Side-chain swaps in an antibody Fv against a Baekduia winged helix-turn-helix protein

The starting design is an antibody Fv, with paired heavy and light variable domains, modelled against a winged helix-turn-helix domain-containing protein from Baekduia. The target sequence may cover just one domain of that protein. All structures here are computed, and every verdict on binding is a prediction drawn from a modelled interface, with nothing measured.

Target: MKDLLNSHRRDTRMGEHEDVWSGPGSMLDPDFLSALGHPARLQALVLFEQRPASARELAALVDLSPSATLYHVRKLRDAGLIEQVDSRQRRAFVERVWRTSTTGWADVERMLTDVAARTP

Starting Fv: VH: EVQLVESGGGLVQPGGSLRLSCAASGFLVLLYNIHWVRQAPGKGLEWVASILTILGYISYADSVKGRFTISADTSKNTAYLQMNSLRAEDTAVYYCAREDRSRDERPPIKVLAYWGQGTLVTVSS VL: DIQMTQSPSSLSASVGDRVTITCRASQSISNYLAWYQQKPGKAPKLLIYSASSLQSGVPSRFSGSRSGTDFTLTISSLQPEDFATYYCQQSYSTRTTFGQGTKVEIK

Here is the predicted structure of the unmutated complex.
């Protein structure tokens, strides 16, 4: 947990922080566990909770390539943690606008708060 | 169960320094925008600074920029306000507050729904 | 910064009166306006968000409205527990600002 929260943008794995995944019930969903495996995903969840935003806006914040950023956005979408709430026409492309889902935010906040409370 | 407790206030001479703490419980400081708001005796509310740690967002009021530094220690779940070069006009009760958002609006409306009880800072000779 | 000009600075009213407090923004802030109540020795308490939405647990005698850059807090029938100072706050800018406050005194 602590190392995930302290990591900014790293290509290293998250396996060193196994106790992040020790929560019971809904936290054992494979898609949920996979979605929390990278610091950029937590930053994305907070950004999209702060305000609706696109993958491009996320890429500027997390200093990742567009393709790496889009990969993380897709993982969050597939896990049900973010939802599309708008789209913008930009020249020849449609830009999708994301928000953190109500259920997804509640689950992430509860998991992180529970782990912090159990770690003396 | 969201709680914020300020501490670190006291009497200090002009030009001095003081560090205020805002200890949070019931939520993670890392994930929320935390604000400092002050109120001089008999006066109104004045926003001072804010921090959203996980995104690296920090903002200051012009009246304190360059003299005050907001920070957080996520391992202690605590936000801080380091106050340097203190002046008599910095005398106030200092509150910390957590920003909440209405999820029904687009974009979300931001409000200060949770406040501590404040800590008094007195700057005098 | 966005200036929030609040009026009146104080008023006196009797229990049961309708009380109106106004707040004017120096520029458009959409509906990013909140109202707070503060009693002596206490932290502020959120009453209204989004200019007109009532916070949970706040009595229905409180209401808010917007006309352009003018915002109004109304107490439809003043109660003894409503004597307090009221503040508006804009959250349109990251550099949020408060009005000067309106002290409501019971006659």
């Amino acid at each position: 947990m602590k190392d995930l929260l302290n990591s900014h943008r790293r290509d290293t794995r998250m396996g060193e922080h196994e106790d992040v995944w020790s929560g019971p019930g809904s936290m054992l969903d494979p898609d949920f566990l996979s979605a929390l495996g990278h610091p950029a995903r937590l930053q994305a969840l907070v950004l999209f909770e702060q305000r609706p935003a696109s993958a491009r806006e996320l890429a500027a914040l997390v200093d990742l390539s567009p393709s790496a950023t889009l990969y993380h956005v897709r993982k969050l979408r597939d896990a049900g943690l973010i939802e599309q709430v708008d789209s913008r026409q930009r020249r020849a492309f449609v830009e999708r606008v994301w928000r953190t889902s109500t259920t997804g935010w509640a689950d992430v906040e509860r998991m992180l708060t529970d782990v912090a409370a159990r770690t003396p | 169960e969201v709680q914020l407790v300020e501490s670190g206030g006291g009497l200090v001479q002009p030009g001095g320094s003081l560090r205020l703490s805002c200890a949070a419980s019931g939520f993670l400081v890392l994930l929320y925008n935390i604000h400092w708001v002050r109120q001089a005796p008999g006066k109104g509310l004045e926003w001072v600074a804010s921090i959203l740690t996980i995104l690296g967002y920090i903002s200051y009021a012009d009246s304190v920029k360059g003299r005050f530094t907001i920070s957080a220690d996520t391992s202690k779940n605590t936000a801080y306000l380091q106050m340097n070069s203190l002046r008599a006009e910095d005398t106030a009760v200092y509150y910390c507050a957590r920003e909440d958002r209405s999820r029904d609006e687009r974009p979300p409306i931001k409000v200060l729904a949770y406040w501590g009880q404040g800590t008094l800072v007195t700057v005098s000779s | 910064d966005i200036q929030m000009t609040q009026s009146p600075s104080s008023l006196s009213a009797s229990v049961g009166d309708r009380v109106t407090i106004t707040c004017r923004a120096s520029q458009s802030i959409s509906n990013y306006l909140a109202w707070y109540q503060q009693k002596p020795g206490k932290a502020p308490k959120l009453l209204i968000y989004s200019a007109s939405s009532l916070q949970s647990g706040v009595p229905s005698r409180f209401s808010g409205s917007r006309s352009g850059t003018d915002f109004t807090l109304t107490i439809s029938s003043l109660q003894p527990e409503d004597f307090a100072t009221y503040y508006c706050q804009q959250s349109y800018s990251t550099r949020t600002t408060f009005g000067q406050g309106t002290k409501v005194e019971i006659k």

Binder residues carry H: for the heavy chain or L: for the light chain, and unprefixed residues belong to the target. Numbering runs sequentially along each chain rather than following an antibody scheme.

The Fv sits on the target through its heavy-chain loops. In CDR-H1, H:Leu28, H:Leu30 and H:Leu31 cover a hydrophobic surface made of Leu5, Leu42, Trp105 and Leu112, while H:Tyr32 hydrogen-bonds to Glu109. In CDR-H2, H:Leu52, H:Ile54 and H:Leu55 lie along the helix running from Leu42 to Gln50. CDR-H3 is more polar, reaching Glu49, Gln50, Thr100 and Thr102, and it places H:Arg103 and H:Arg106 near the like-charged Arg99.

Each mutant is built on and compared with the baseline, meaning the best design up to that point.

Mutant 1. The binder bearing H:Leu31Tyr is predicted to engage the target less tightly than the baseline does. This CDR-H1 leucine lies against Leu42, Trp105 and Leu112, whereas tyrosine keeps only Leu112. The binder shifts, and H:Leu28 picks up Val115. A long, flat ring with a polar tip probably fits this spot less well than a branched aliphatic side chain. H:Leu31 stays.

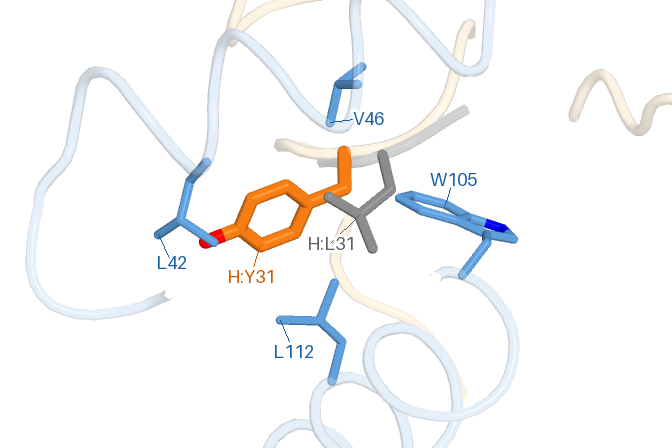
H:Leu31Tyr near target Leu42, Val46, Trp105 and Leu112, with the old side chain in gray, the new one in orange and target residues in blue. In every panel, a dashed line is a polar contact in that particular model; the text follows the consensus of the predictions, so the two can differ.

Mutant 2. The H:Leu28Asp variant is expected to bind the target worse. Leucine here in CDR-H1 rests on Leu112, which aspartate only grazes. The pose moves, and H:Tyr32 no longer packs against Glu109. A carboxylate is costly to strip of water and gets little in return from a leucine, which likely accounts for the decline. The swap is dropped.

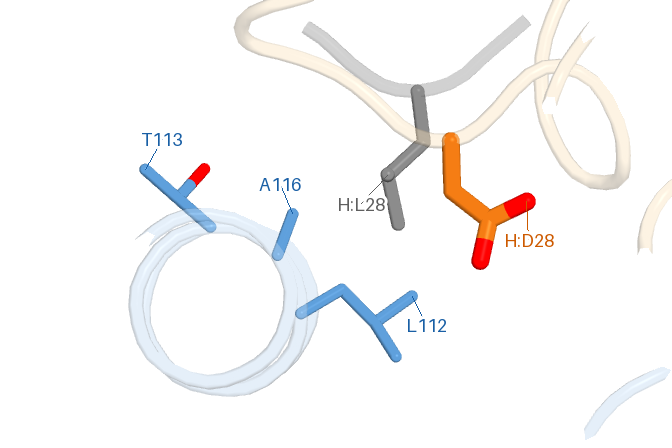
H:Leu28Asp with target Leu112, Thr113 and Ala116.

Mutant 3. Carrying H:Leu30Trp, the binder should attach about as firmly as before, according to the prediction. The CDR-H1 leucine touches Leu5, and after a shift in pose the tryptophan touches Leu42 instead. This looks like an even trade between hydrophobic partners, with the extra bulk tolerated but unrewarded. The baseline keeps its leucine.

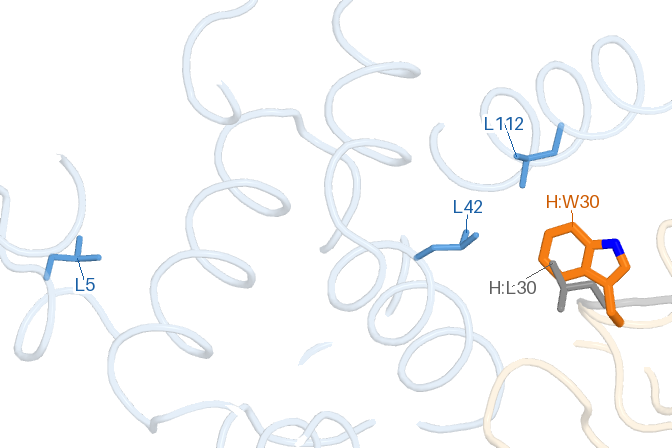
H:Leu30Trp with target Leu5, Leu42 and Leu112.

Mutant 4. Model output for H:Glu99Asp shows essentially unaltered binding. The glutamate in CDR-H3 hydrogen-bonds to Gln50, while aspartate, a methylene shorter, makes no lasting contact. H:Arg101 also stops packing on Glu49. Meanwhile H:Asn33 takes up a hydrogen bond to Gln50, H:Tyr32 forms one to Trp105, and H:Pro108 meets Pro52. These gains plausibly offset the losses, and the swap is not kept.

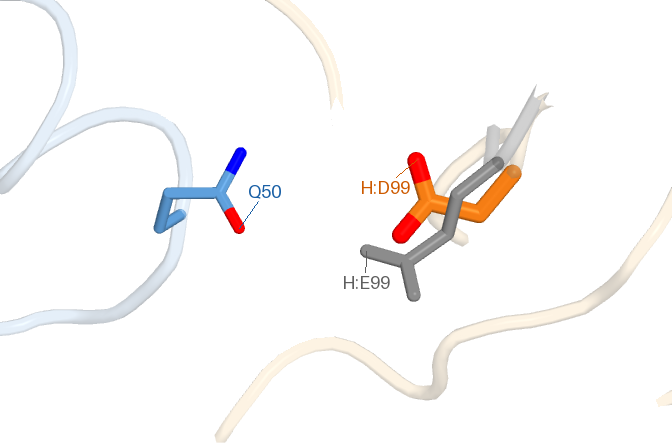
H:Glu99Asp beside target Gln50.

Mutant 5. With H:Tyr32Ile, the computed grip on the target is looser than the baseline's. The CDR-H1 tyrosine both leans on Glu109 and hydrogen-bonds to it. Isoleucine is shorter, has no side-chain donor, and finds no stable partner. The binder also moves, costing H:Arg103 its hydrogen bond and packing with Thr102. Losing the polar link to Glu109 is a likely cause, and tyrosine remains.

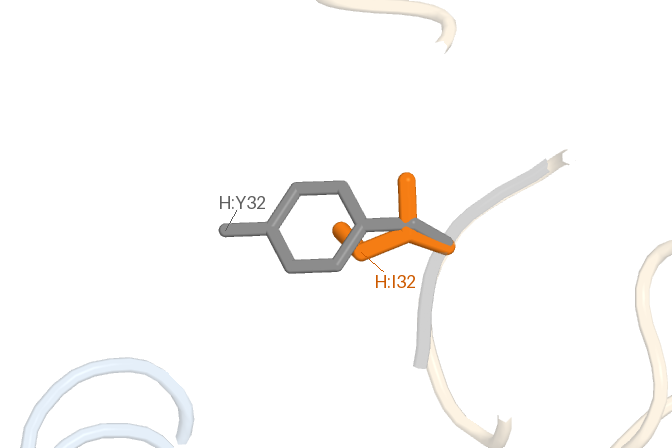
H:Tyr32Ile, with the old binder laid onto the new pose and no target residue close enough to draw.

Mutant 6. The L:Thr94Asp variant is predicted to bind the target better. This position is in CDR-L3, and neither threonine nor aspartate is in steady contact with the target, so the contacts don't explain the result. An indirect effect of charge or loop conformation is possible, but that is speculation. This mutant becomes the baseline.

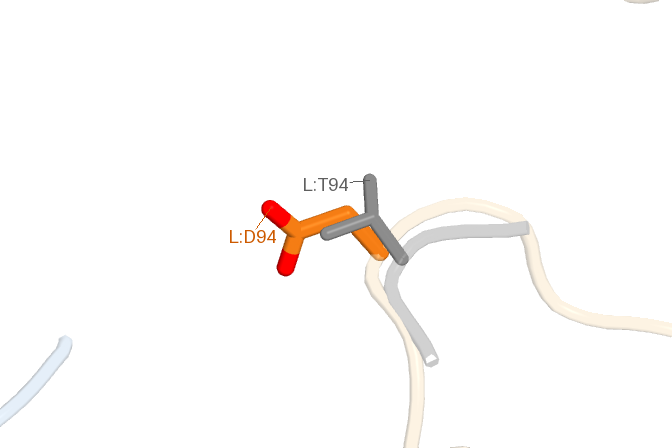
L:Thr94Asp, with no target residue near enough to be shown.

Mutant 7. Carrying H:Leu28His, H:Thr53Tyr and H:Leu55Phe together, the binder is expected to attach far less firmly. It adopts a different pose. In CDR-H1, histidine keeps Leu112 but loses the contact with Met27 that H:Leu28 makes in the current baseline. In CDR-H2, H:Tyr53 reaches Trp21 and Met27, where threonine had no regular partner. H:Phe55 retains Gln43, Val46 and Leu61 but exchanges Leu47 for Leu5.

The added rings may be too much for the original docking arrangement, though this mutant alone cannot assign blame to any one swap. None is carried forward.

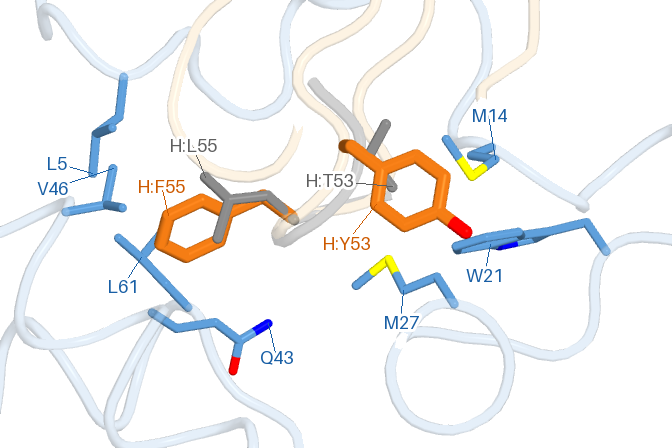
H:Leu55Phe and H:Thr53Tyr among target Leu5, Met14, Trp21, Met27, Gln43, Val46 and Leu61, with the old binder laid onto the new pose.

Mutant 8. For H:Leu55Phe alone, the model gives severely impaired binding. Phenylalanine touches the same residues as leucine, namely Gln43, Val46, Leu47 and Leu61, but the pose shifts and H:Leu52 comes away from Gln50. My reading is that the rigid ring sits awkwardly in a site that suits leucine, displacing the binder. Keeping the same neighbours need not mean keeping the same fit.

This swap is enough for a large predicted loss, so it may explain much of mutant 7. H:Leu55 stays.

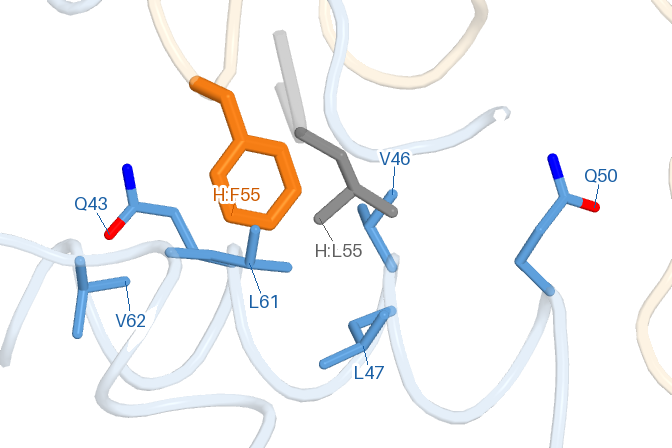
H:Leu55Phe with target Gln43, Val46, Leu47, Gln50, Leu61 and Val62.

Mutant 9. The binder bearing H:Gly56Ser is predicted to engage the target about as tightly as the baseline does. Neither residue at this CDR-H2 position makes a consistent contact, although the pose moves somewhat. The loop apparently accepts a small side chain without putting it to use. Glycine is retained.

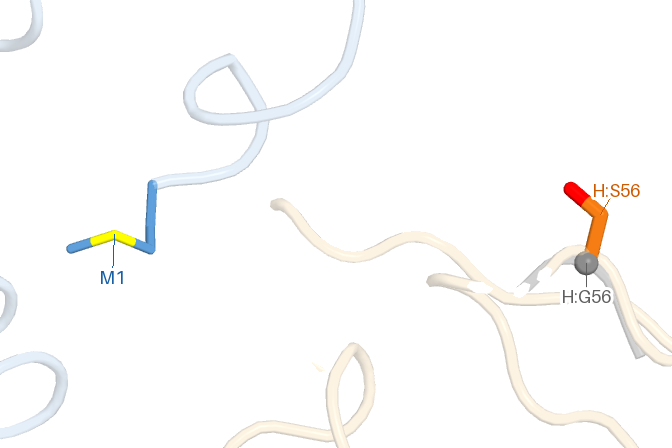
H:Gly56Ser near target Met1.

Mutant 10. The variant combining H:Leu31Pro, H:Ile54Leu and H:Gly56Phe binds worse in the model. Proline in CDR-H1 holds on to Leu112 but gives up Leu42. In CDR-H2, H:Leu54 reproduces isoleucine's packing on Leu42, Gln43 and Val46 and its backbone hydrogen bond to Gln43, while H:Phe56 adds a contact with His8.

As the pose shifts, H:Leu28 moves from Leu112 to Val115, H:Tyr32 stops packing on Glu109, and H:Arg103 draws away from Arg99. Weakened CDR-H1 packing is a reasonable suspect, but the swaps cannot be separated here. All are discarded.

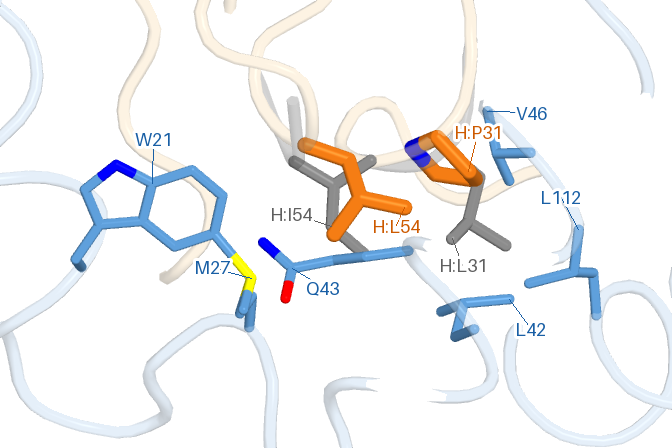
H:Ile54Leu and H:Leu31Pro with target Trp21, Met27, Leu42, Gln43, Val46 and Leu112, the old binder laid onto the new pose.

Mutant 11. Carrying H:Tyr32Ala, the binder is expected to attach less firmly. A methyl group replaces neither the hydrogen bond nor the packing that tyrosine provides at Glu109, and the binder shifts. Together with the isoleucine result, this suggests the position needs both reach and a group that can pair with a carboxylate. The baseline is unchanged.

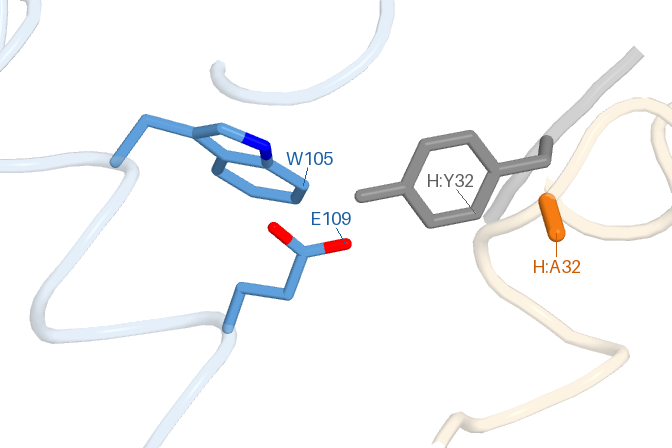
H:Tyr32Ala with target Trp105 and Glu109.

Mutant 12. Model output for H:Phe27Asn points to impaired binding. This CDR-H1 phenylalanine only brushes Glu109, and asparagine has no steady contact, so little is lost directly. However, the pose changes and H:Leu31 loses Leu42. An aromatic residue here often packs into the antibody itself and supports the loop, so the swap may be unsettling its neighbours. H:Phe27 is kept.

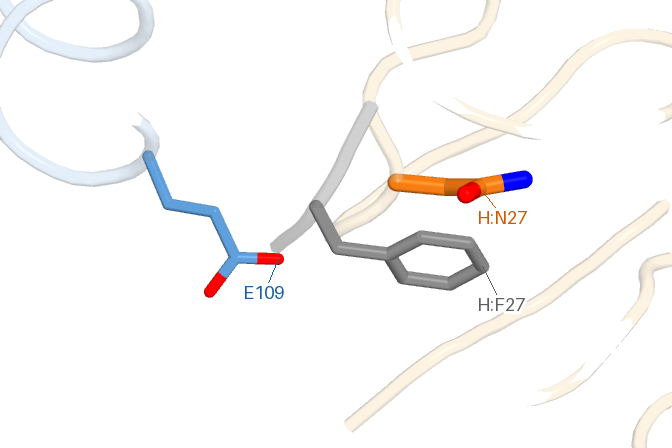
H:Phe27Asn near target Glu109.

Mutant 13. The binder bearing H:Tyr32Arg is predicted to engage the target more tightly than the baseline does. Tyrosine's hydrogen bond and packing at Glu109 give way to a salt bridge. Elsewhere, H:Leu28 gains Thr113 and H:Arg106 gains Pro52. Arginine offers the length and donors that isoleucine and alanine lack, plus a complementary charge, which probably explains its advantage over tyrosine. It joins L:Asp94 in the new baseline.

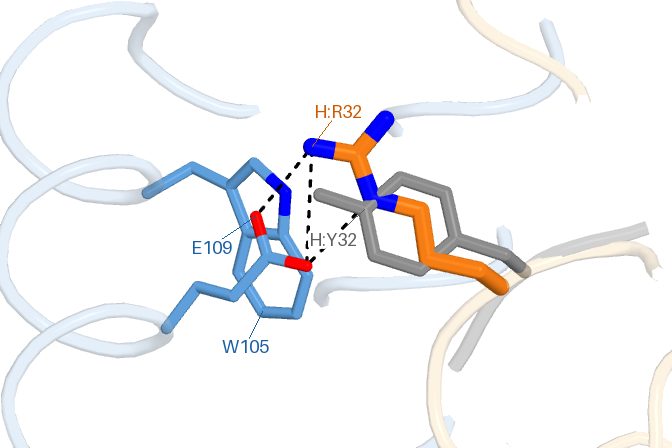
H:Tyr32Arg with target Trp105 and Glu109.

Mutant 14. The H:Ile54Thr variant is expected to bind the target about as well. Threonine, beta-branched like isoleucine, preserves this CDR-H2 position's packing on Leu42, Gln43 and Val46. The hydrogen bond to Gln43 survives too, consistent with its being a backbone interaction. With a shift in pose, H:Leu31 gains contacts with Glu109 and Leu112, perhaps making up for the smaller side chain. Isoleucine stays.

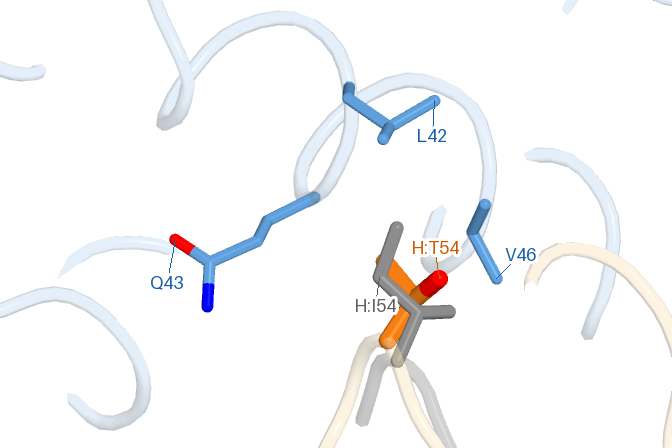
H:Ile54Thr against target Leu42, Gln43 and Val46.

Mutant 15. Carrying H:Tyr57Phe, H:Asp100Glu and H:Arg101Leu, the binder is predicted to attach more firmly. In CDR-H2, tyrosine only skims Leu47 and Leu61, whereas phenylalanine settles against Leu61. In CDR-H3, position 100 has no steady target contact as either acid. H:Leu101 keeps arginine's packing on Glu49 and Gln50 but forfeits its salt bridge to Glu49, and H:Arg106 gains Val85.

Better hydrophobic contact at Leu61 could help, as could less positive charge in a loop that approaches Arg99. No swap is tested alone, so the credit belongs to the set, and all three enter the baseline.

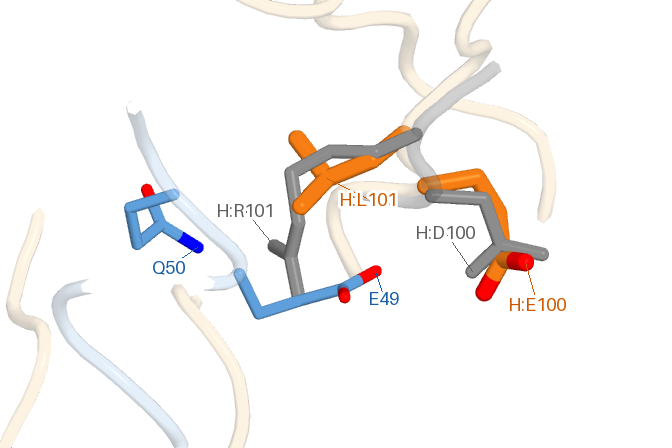
H:Arg101Leu and H:Asp100Glu with target Glu49 and Gln50.

Mutant 16. For H:Arg32Lys, modelled binding is essentially unaltered. Lysine maintains the salt bridge from CDR-H1 to Glu109, although H:Arg103 loses its packing on Thr102. This suggests that a positive charge on a long side chain matters more here than arginine's particular shape. The baseline keeps H:Arg32.

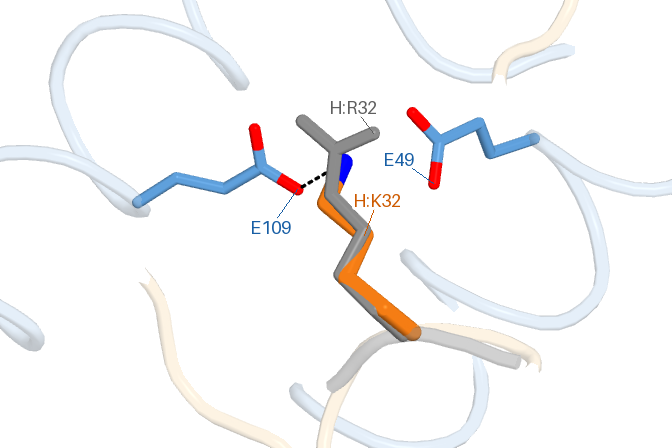
H:Arg32Lys with target Glu49 and Glu109.

The best design overall is mutant 15, which differs from the start by H:Tyr32Arg, H:Tyr57Phe, H:Asp100Glu, H:Arg101Leu and L:Thr94Asp. It is predicted to bind far better than the starting Fv, and its interface is modelled with confidence.

Final Fv: VH: EVQLVESGGGLVQPGGSLRLSCAASGFLVLLRNIHWVRQAPGKGLEWVASILTILGFISYADSVKGRFTISADTSKNTAYLQMNSLRAEDTAVYYCAREELSRDERPPIKVLAYWGQGTLVTVSS VL: DIQMTQSPSSLSASVGDRVTITCRASQSISNYLAWYQQKPGKAPKLLIYSASSLQSGVPSRFSGSRSGTDFTLTISSLQPEDFATYYCQQSYSDRTTFGQGTKVEIK

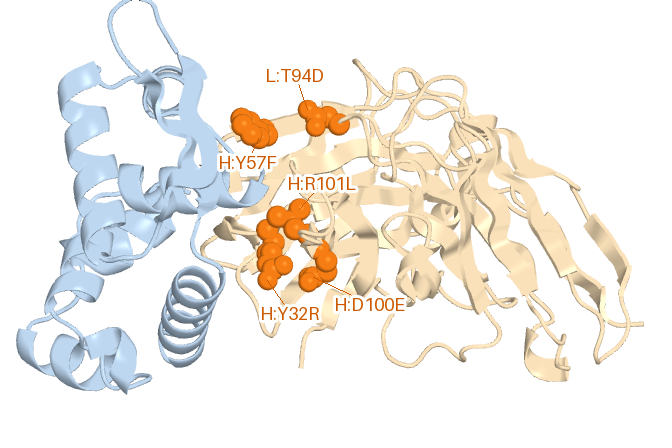
The whole final complex, with the target in pale blue, the binder in pale orange and the side chains that differ from the start as orange spheres.

So what does this target want? The predictions favor hydrophobic side chains of the right size over its helices. That means leucine at H:28 against Leu112 and Thr113, at H:31 against Leu42 and Trp105, and especially at H:55 among Gln43, Val46, Leu47 and Leu61. H:Leu52 and H:Ile54 extend that surface, with threonine acceptable at H:54 and tryptophan at H:30. At H:32, they favor a long, positively charged side chain, arginine or lysine, to pair with Glu109.

In the best model, H:Arg103 ties CDR-H3 to Glu49, Thr100 and Thr102, and H:Arg106 reaches Pro52 and Val85, though neither is tested by a swap. H:Phe57, H:Glu100 and H:Leu101 are favored as a group, and L:Asp94 for reasons the contacts leave open.

The predictions argue against phenylalanine at H:55 most of all. They also disfavor tyrosine at H:31, aspartate at H:28, short nonpolar side chains at H:32, and asparagine in place of H:Phe27, which seems to matter despite hardly touching the target.